A tyrosine stands at one side of the binding site, near the start of a helix, while a neighbouring helix offers a polar stretch followed by isoleucine and valine side chains. The target is the PBS-linker domain of the phycoerythrin-associated 27.9 kDa phycobilisome rod linker polypeptide of Microchaete diplosiphon, and the binder is a 120-residue nanobody. All structures and binding outcomes here are computational estimates, and none has been measured.

Target sequence: ASQTILELWPSSSLEEVQTIIRAVYKQVLGNPHVMESERLVTAESQLCDRSITVREFVRSVAKSDFYRNRYFQSCAPYRFVELNFLHLLGRAPQDQREVSEHIVRTVAEGYDAEIDSYIDSSEYEAAFGENVVPYYRGRSSEANSKQVGFNRIFALDRGPAQIDS

Starting nanobody: EVQLVESGGGLVKPGGSLRLSCAASGFTFSDALMAWFRQAPGKEREFVSAIDSNNIKMYADSVKGRFTISRDNAKNSLYLQMNSLRAEDTAVYYCAAAPARSVPPNWIYWGQGTLVTVSS

Structure prediction before any mutation:
Amino acid sequence: ASQTILELWPSSSLEEVQTIIRAVYKQVLGNPHVMESERLVTAESQLCDRSITVREFVRSVAKSDFYRNRYFQSCAPYRFVELNFLHLLGRAPQDQREVSEHIVRTVAEGYDAEIDSYIDSSEYEAAFGENVVPYYRGRSSEANSKQVGFNRIFALDRGPAQIDS
Amino acid sequence: EVQLVESGGGLVKPGGSLRLSCAASGFTFSDALMAWFRQAPGKEREFVSAIDSNNIKMYADSVKGRFTISRDNAKNSLYLQMNSLRAEDTAVYYCAAAPARSVPPNWIYWGQGTLVTVSS
């Protein structure tokens, strides 16, 4: 199915920027209705002024206390990494190695380094650049990785559709 | 309660070898990502090596080619074979575990450490 890809332009109206802000919160924070009390007012203002990019706004949201408390402090290690891939790269992890490397990064280098590893990646740059709002890319990214998402789901879980490789 | 008990540390001359062991209990070992970290005096703890539940092995650049991580799920044990040891490998080595389904706040469990000293 198609989805609207949102991008910030120098000429974007205030209404368009506000739509972008809501879309980033929805994508990165997973549709949280309590966002109003925890909005990143300074970062939002900077985005409106174009003094930061969408990529930098995404970084601020992912490094927020709300994201940290909901996903780092409240989820098992594998689930935290899985959600980071979904929120920040718009896809599930490709294999268990990706998950394991990010768990190690989190322990060894800390939370901020783990978040930065997605946003500073060449994959992020290729998919979203500086000003596209991250979006779910599973099926739209099928050219080089058609069965990867399914294989990774099986590798990350146990059971008939869950295989621990 | 989770327990990780390291052993095998000691004094060894440069170029020598040591094998570290970590005996684990209190969680499902076969599902866990297991790792070795080390901390030299006055320095921050640093990553050495990890092995996940699928035997995917990871190494810090500084030890690659010299250290080999392995696990024995039947014995709930993690190992680190350290060859060609150098003075800069001197540190307390810690076993760490990230169980697949651990619940916060206990994401990562740590052992007490075993001292490795590489000295002439």

Numbering is sequential along each chain. Changes are always in the binder, and are made to the working design, the best one so far.

## Design 1: CDR2 and the CDR3 tryptophan

For Asp52→His/Asn54→Leu/Trp107→Met, the predicted binding outlook is strongly negative. Originally, binder Asp52 hydrogen-bonds to target Gln96 and Ser100, and binder Asn54 to the same glutamine. The tryptophan lies against target Phe72, Ala76, Pro77 and Thr106 and bonds to the Cys75 backbone. The variant cannot be placed reliably on the target, so contacts cannot apportion the loss. The starting design stays.

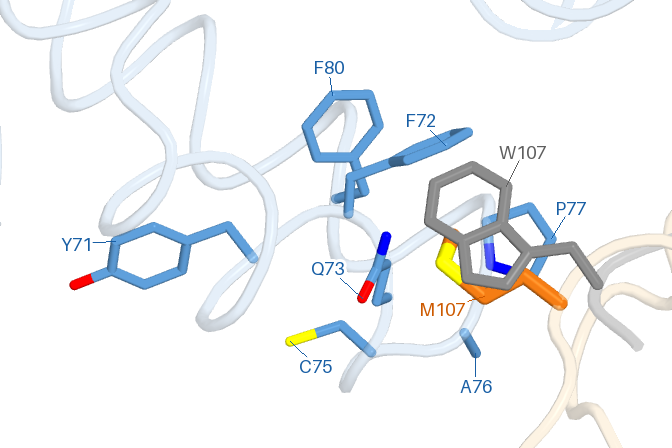
Trp107→Met near target Phe72, Cys75 and Pro77, with the old side chain gray, the new one orange and target residues blue. The close-ups each come from a single predicted structure, whose polar contacts are dashed; some don't hold up in repeat predictions, and the text doesn't count them.

## Design 2: three hydrophobic side chains

Ser53→Ile/Met58→Phe/Ala100→Leu seems, in the prediction, to favor binding. The isoleucine trades a hydrogen bond to target Gln96 for packing, and binder Asp52 and Asn54 also lose their bonds to it. The phenylalanine covers target Ser100, Glu101 and Val104, as methionine did. Where alanine only grazed the target, leucine reaches its Ile103 and forms a backbone-to-backbone hydrogen bond with its Tyr78. These gains may outweigh the lost bonds, and all three changes enter the working design.

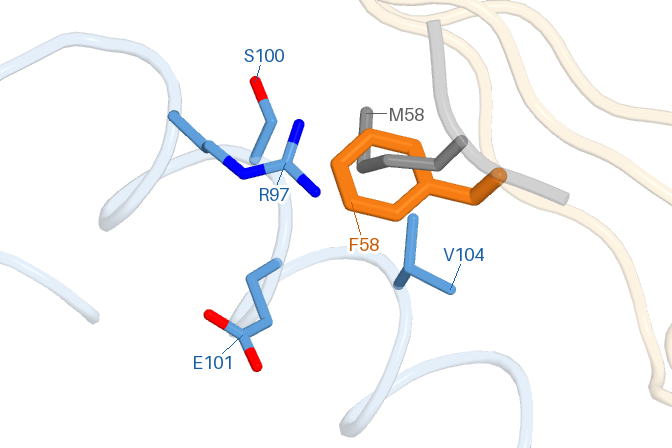
Met58→Phe beside target Ser100, Glu101 and Val104.

## Design 3: removing two charges

With Asp52→Asn/Arg101→Ser, the nanobody is predicted to bind far less tightly. Asparagine keeps the hydrogen bond to target Ser100, but serine gives up arginine's packing against target Tyr78, and binder Leu100 loses its backbone bond there. Either the disturbed tyrosine contact or the missing carboxylate could be responsible.

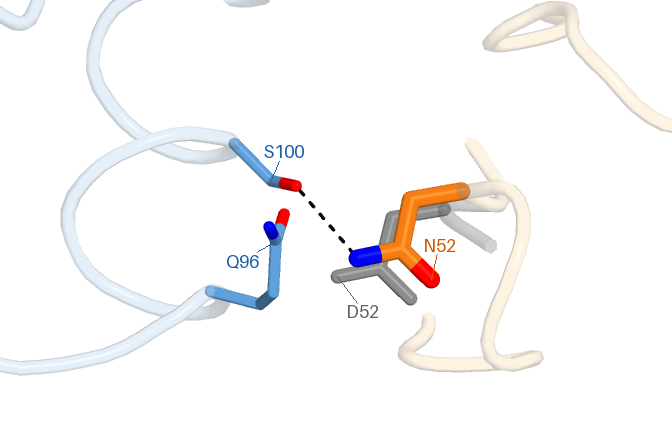
Asp52→Asn beside target Gln96 and Ser100.

## Design 4: positions 58 and 102

The computed outlook for Phe58→Arg/Ser102→Trp is strongly negative. The arginine bonds to the backbone of target Arg97 but brings two positive charges together, and the ring's contacts with target Ser100 and Val104 disappear. Repulsion and lost packing are plausible causes, since the tryptophan, like the serine before it, hardly meets the target.

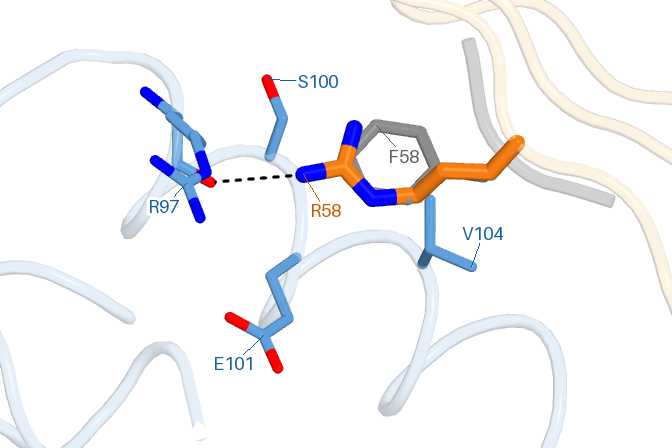
Phe58→Arg among target Arg97, Ser100, Glu101 and Val104.

## Design 5: an isoleucine and two tyrosines

Placed in the working design, Ala50→Ile/Ile53→Tyr/Trp107→Tyr seems highly unfavorable to modelled binding. Binder Ile50 gains packing against target Val104 and Val107, and binder Tyr53 bonds to the target's Gln96 backbone. However, binder Tyr107 loses the tryptophan's contacts with target Ile103 and Val107, and framework Phe37 and Phe47 lose some packing. The added CDR2 bulk may displace its neighbours.

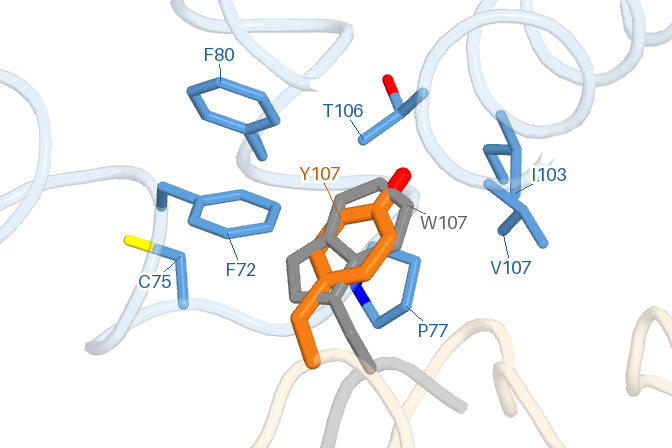
Trp107→Tyr among target Phe72, Pro77, Phe80 and Thr106.

## Design 6: positions 52 and 101

With Asp52→His/Arg101→Leu, binding is expected to be far weaker. The original residues engage target Ser100 and Tyr78, respectively, but no dependable structure emerges to show what their replacements do. Design 1 shares both the histidine and this uncertainty, which suggests a poor fit for the ring without proving it.

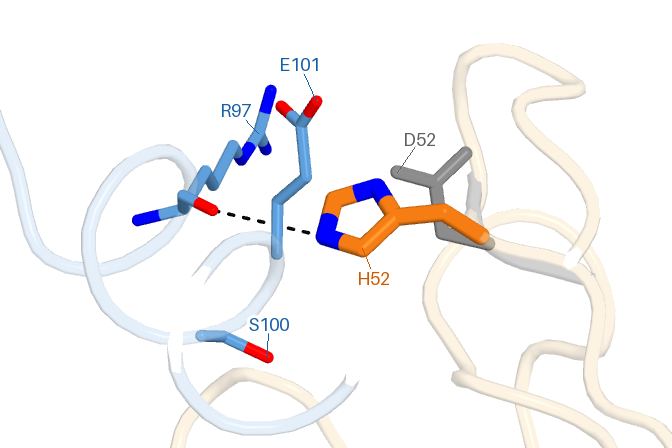
Asp52→His near target Arg97, Ser100 and Glu101, with the old binder laid onto the new pose.

## Design 7: positions 54, 107 and 108

Asn54→Glu/Trp107→Leu/Ile108→Ala has a roughly neutral predicted outlook. The glutamate still rests against target Gln96, and the alanine against target Val107. Leucine retains target Phe72, Pro77, Thr106 and Val107 but no longer reaches Phe80 or Ile103. Binder Val103 settles onto the target's Ser74–Ala76 loop, perhaps compensating. The changes are not kept.

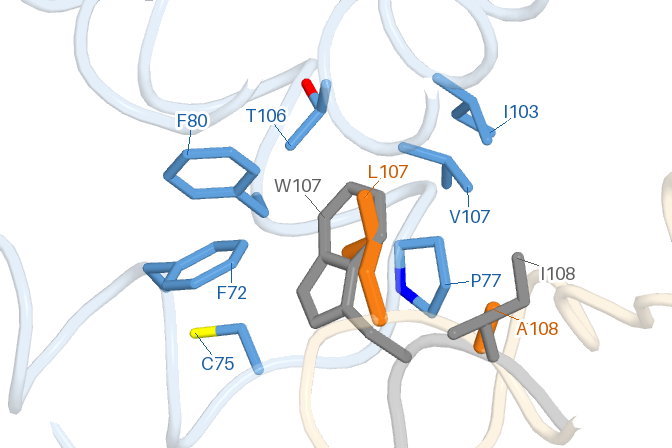
Trp107→Leu/Ile108→Ala near target Phe72, Pro77 and Val107.

## Design 8: glycine and glutamine in CDR3

Ser102→Gly/Trp107→Gln seems unfavorable to computed binding. Binder position 102 remains at the margin of the interface. Glutamine bonds to the target's Cys75 backbone and touches Ala76 and Pro77, but abandons its Phe72, Phe80, Ile103, Thr106 and Val107. A hydrogen bond probably cannot repay so much lost nonpolar contact.

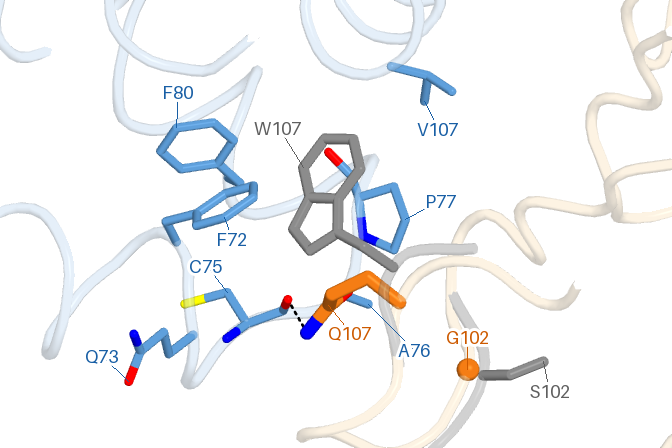
Ser102→Gly/Trp107→Gln near target Phe72, Cys75, Ala76 and Pro77.

## Design 9: positions 57 and 107

With Lys57→Thr/Trp107→Leu, the nanobody is predicted to bind about as tightly. Neither lysine nor threonine makes lasting contact with the target. The leucine and binder Val103 behave as in design 7, suggesting again that a smaller hydrophobic residue can serve. The working design is unchanged.

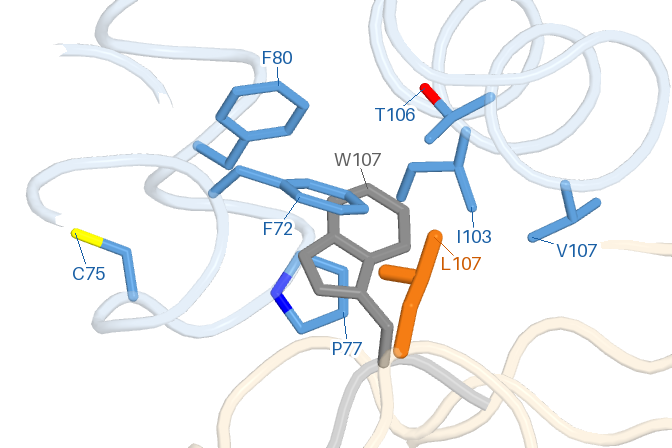
Trp107→Leu among target Phe72, Pro77, Thr106 and Val107.

## Design 10: positions 52, 101 and 107

For Asp52→Asn/Arg101→Lys/Trp107→Leu, the modelled outlook is strongly negative. Asparagine still bonds to target Ser100, but lysine, despite its conserved charge, loses target Tyr78. The leucine now touches target Gln73 and Pro77, and binder Leu33 parts from target Ile103 and Val104. Because Trp107→Leu is tolerated elsewhere, suspicion falls on the other two changes.

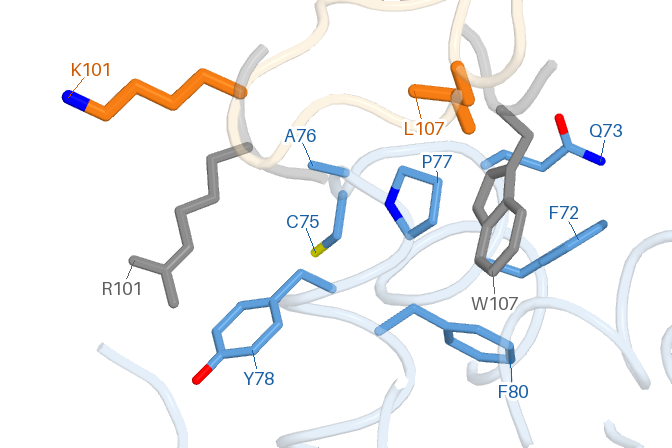
Arg101→Lys/Trp107→Leu near target Gln73, Pro77 and Tyr78.

## Design 11: two smaller neighbours

Trp107→Leu/Ile108→Ala seems of little consequence for predicted binding. Both residues still touch target Val107, although leucine again misses target Phe80 and Ile103. New packing by binder Val103 and Pro104 may offset this, along with losses at binder Phe47 and Phe58. Neither change is carried forward.

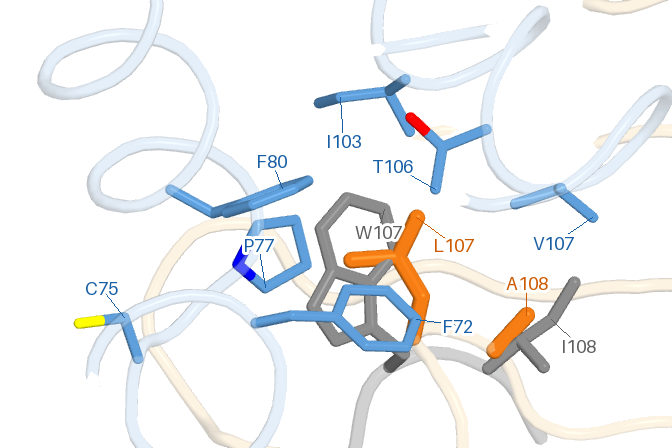
Trp107→Leu/Ile108→Ala near target Phe80, Ile103 and Val107.

## Design 12: positions 101 and 105

With Arg101→Phe/Pro105→Ser, the modelled nanobody appears to bind slightly more tightly. Phenylalanine preserves the packing against target Tyr78, implying that a broad, flat group matters more here than positive charge. The serine, like the proline, has no persistent contact, while binder Val103 gains target Ser74 and Cys75, and binder Pro104 gains target Pro77. Either change could supply the small benefit, and both join the working design.

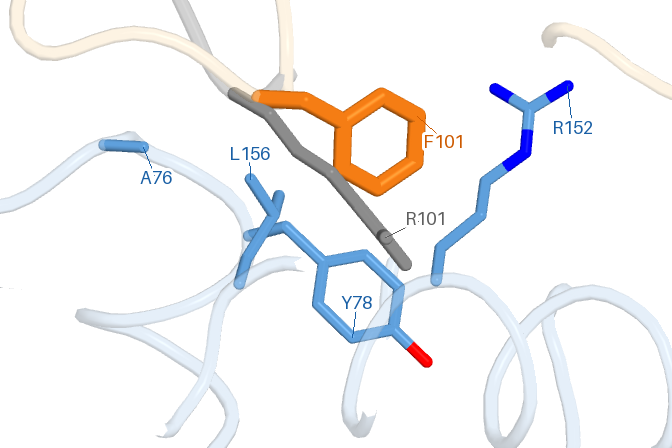
Arg101→Phe near target Ala76 and Tyr78, with the old binder laid onto the new pose.

## Design 13: positions 56 and 100

The predicted outlook for Ile56→Asp/Leu100→Phe is negative. Despite its complementary charge, aspartate only brushes target Arg97, against which isoleucine packed. Phenylalanine keeps leucine's contacts and adds target Gln96, but binder Phe58 loses target Val104, and binder Val103 leaves the target loop. Lost packing may explain the decline, and the pair is dropped.

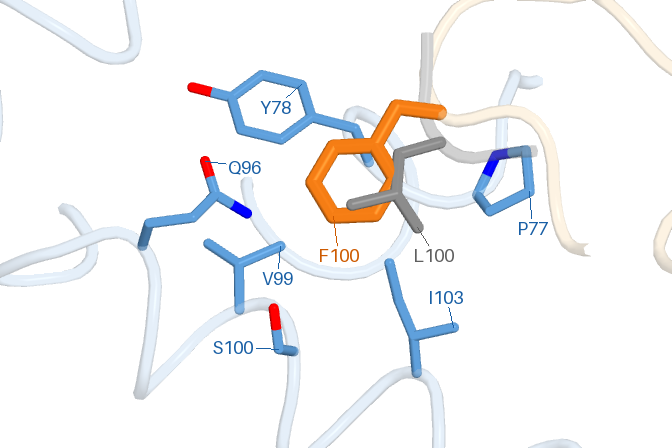
Leu100→Phe among target Tyr78, Gln96 and Ile103.

## Design 14: the base of CDR3

Ala98→Val, placed in the working design, seems favorable to computed binding. Alanine scarcely reaches target Ile103, whereas valine packs against both it and target Pro77. The benefit belongs to this change alone, probably because the branched side chain fills a nonpolar gap, and it is kept.

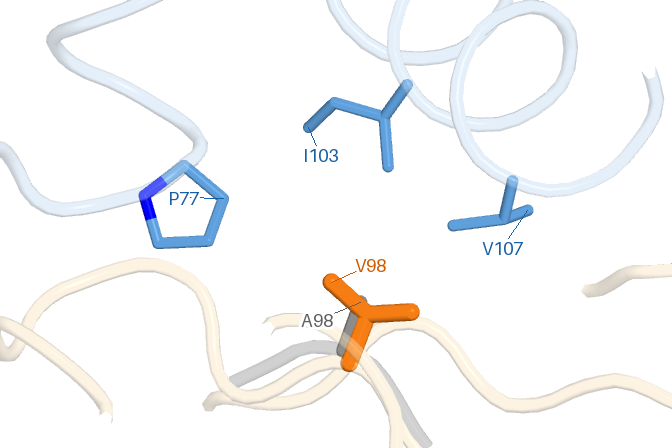
Ala98→Val beside target Pro77, Ile103 and Val107.

## What the target asks of a binder

Design 14 is the best overall and is predicted to bind far better than the start. It carries Ser53→Ile/Met58→Phe/Ala98→Val/Ala100→Leu/Arg101→Phe/Pro105→Ser.

Final nanobody: EVQLVESGGGLVKPGGSLRLSCAASGFTFSDALMAWFRQAPGKEREFVSAIDINNIKFYADSVKGRFTISRDNAKNSLYLQMNSLRAEDTAVYYCAAVPLFSVPSNWIYWGQGTLVTVSS

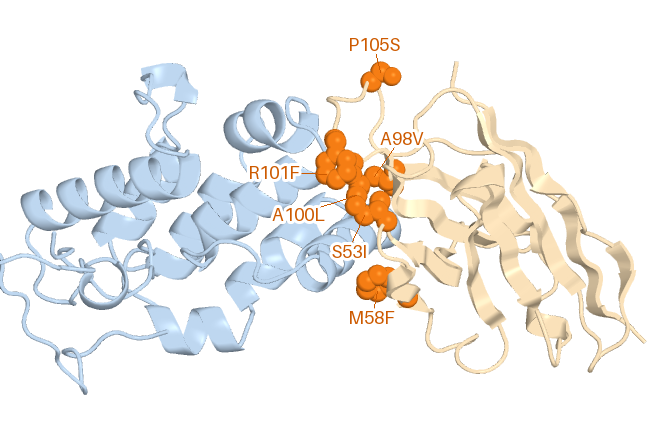
The final complex, with the target pale blue, the binder pale orange and side chains that differ from the start as orange spheres.

The predictions favor hydrophobic cover for the target's Ile103, Val104, Val107 and Ala108, supplied by binder Leu33, Phe37, Phe47 and Phe58. Around target Pro77 and Tyr78, they favor a small branched residue at binder position 98, leucine with its backbone bond at 100, and a flat side chain at 101. Binder position 107, facing target Phe72, accepts tryptophan or leucine, and 108 can be small.

The predictions also favor keeping binder Asp52 against target Ser100, and binder Ile56 against target Arg97. They argue against histidine or asparagine at binder position 52, arginine at 58, serine, lysine or leucine at 101, and glutamine at 107. Methionine and tyrosine at 107 are also suspect, though each of these warnings rests on designs with more than one change.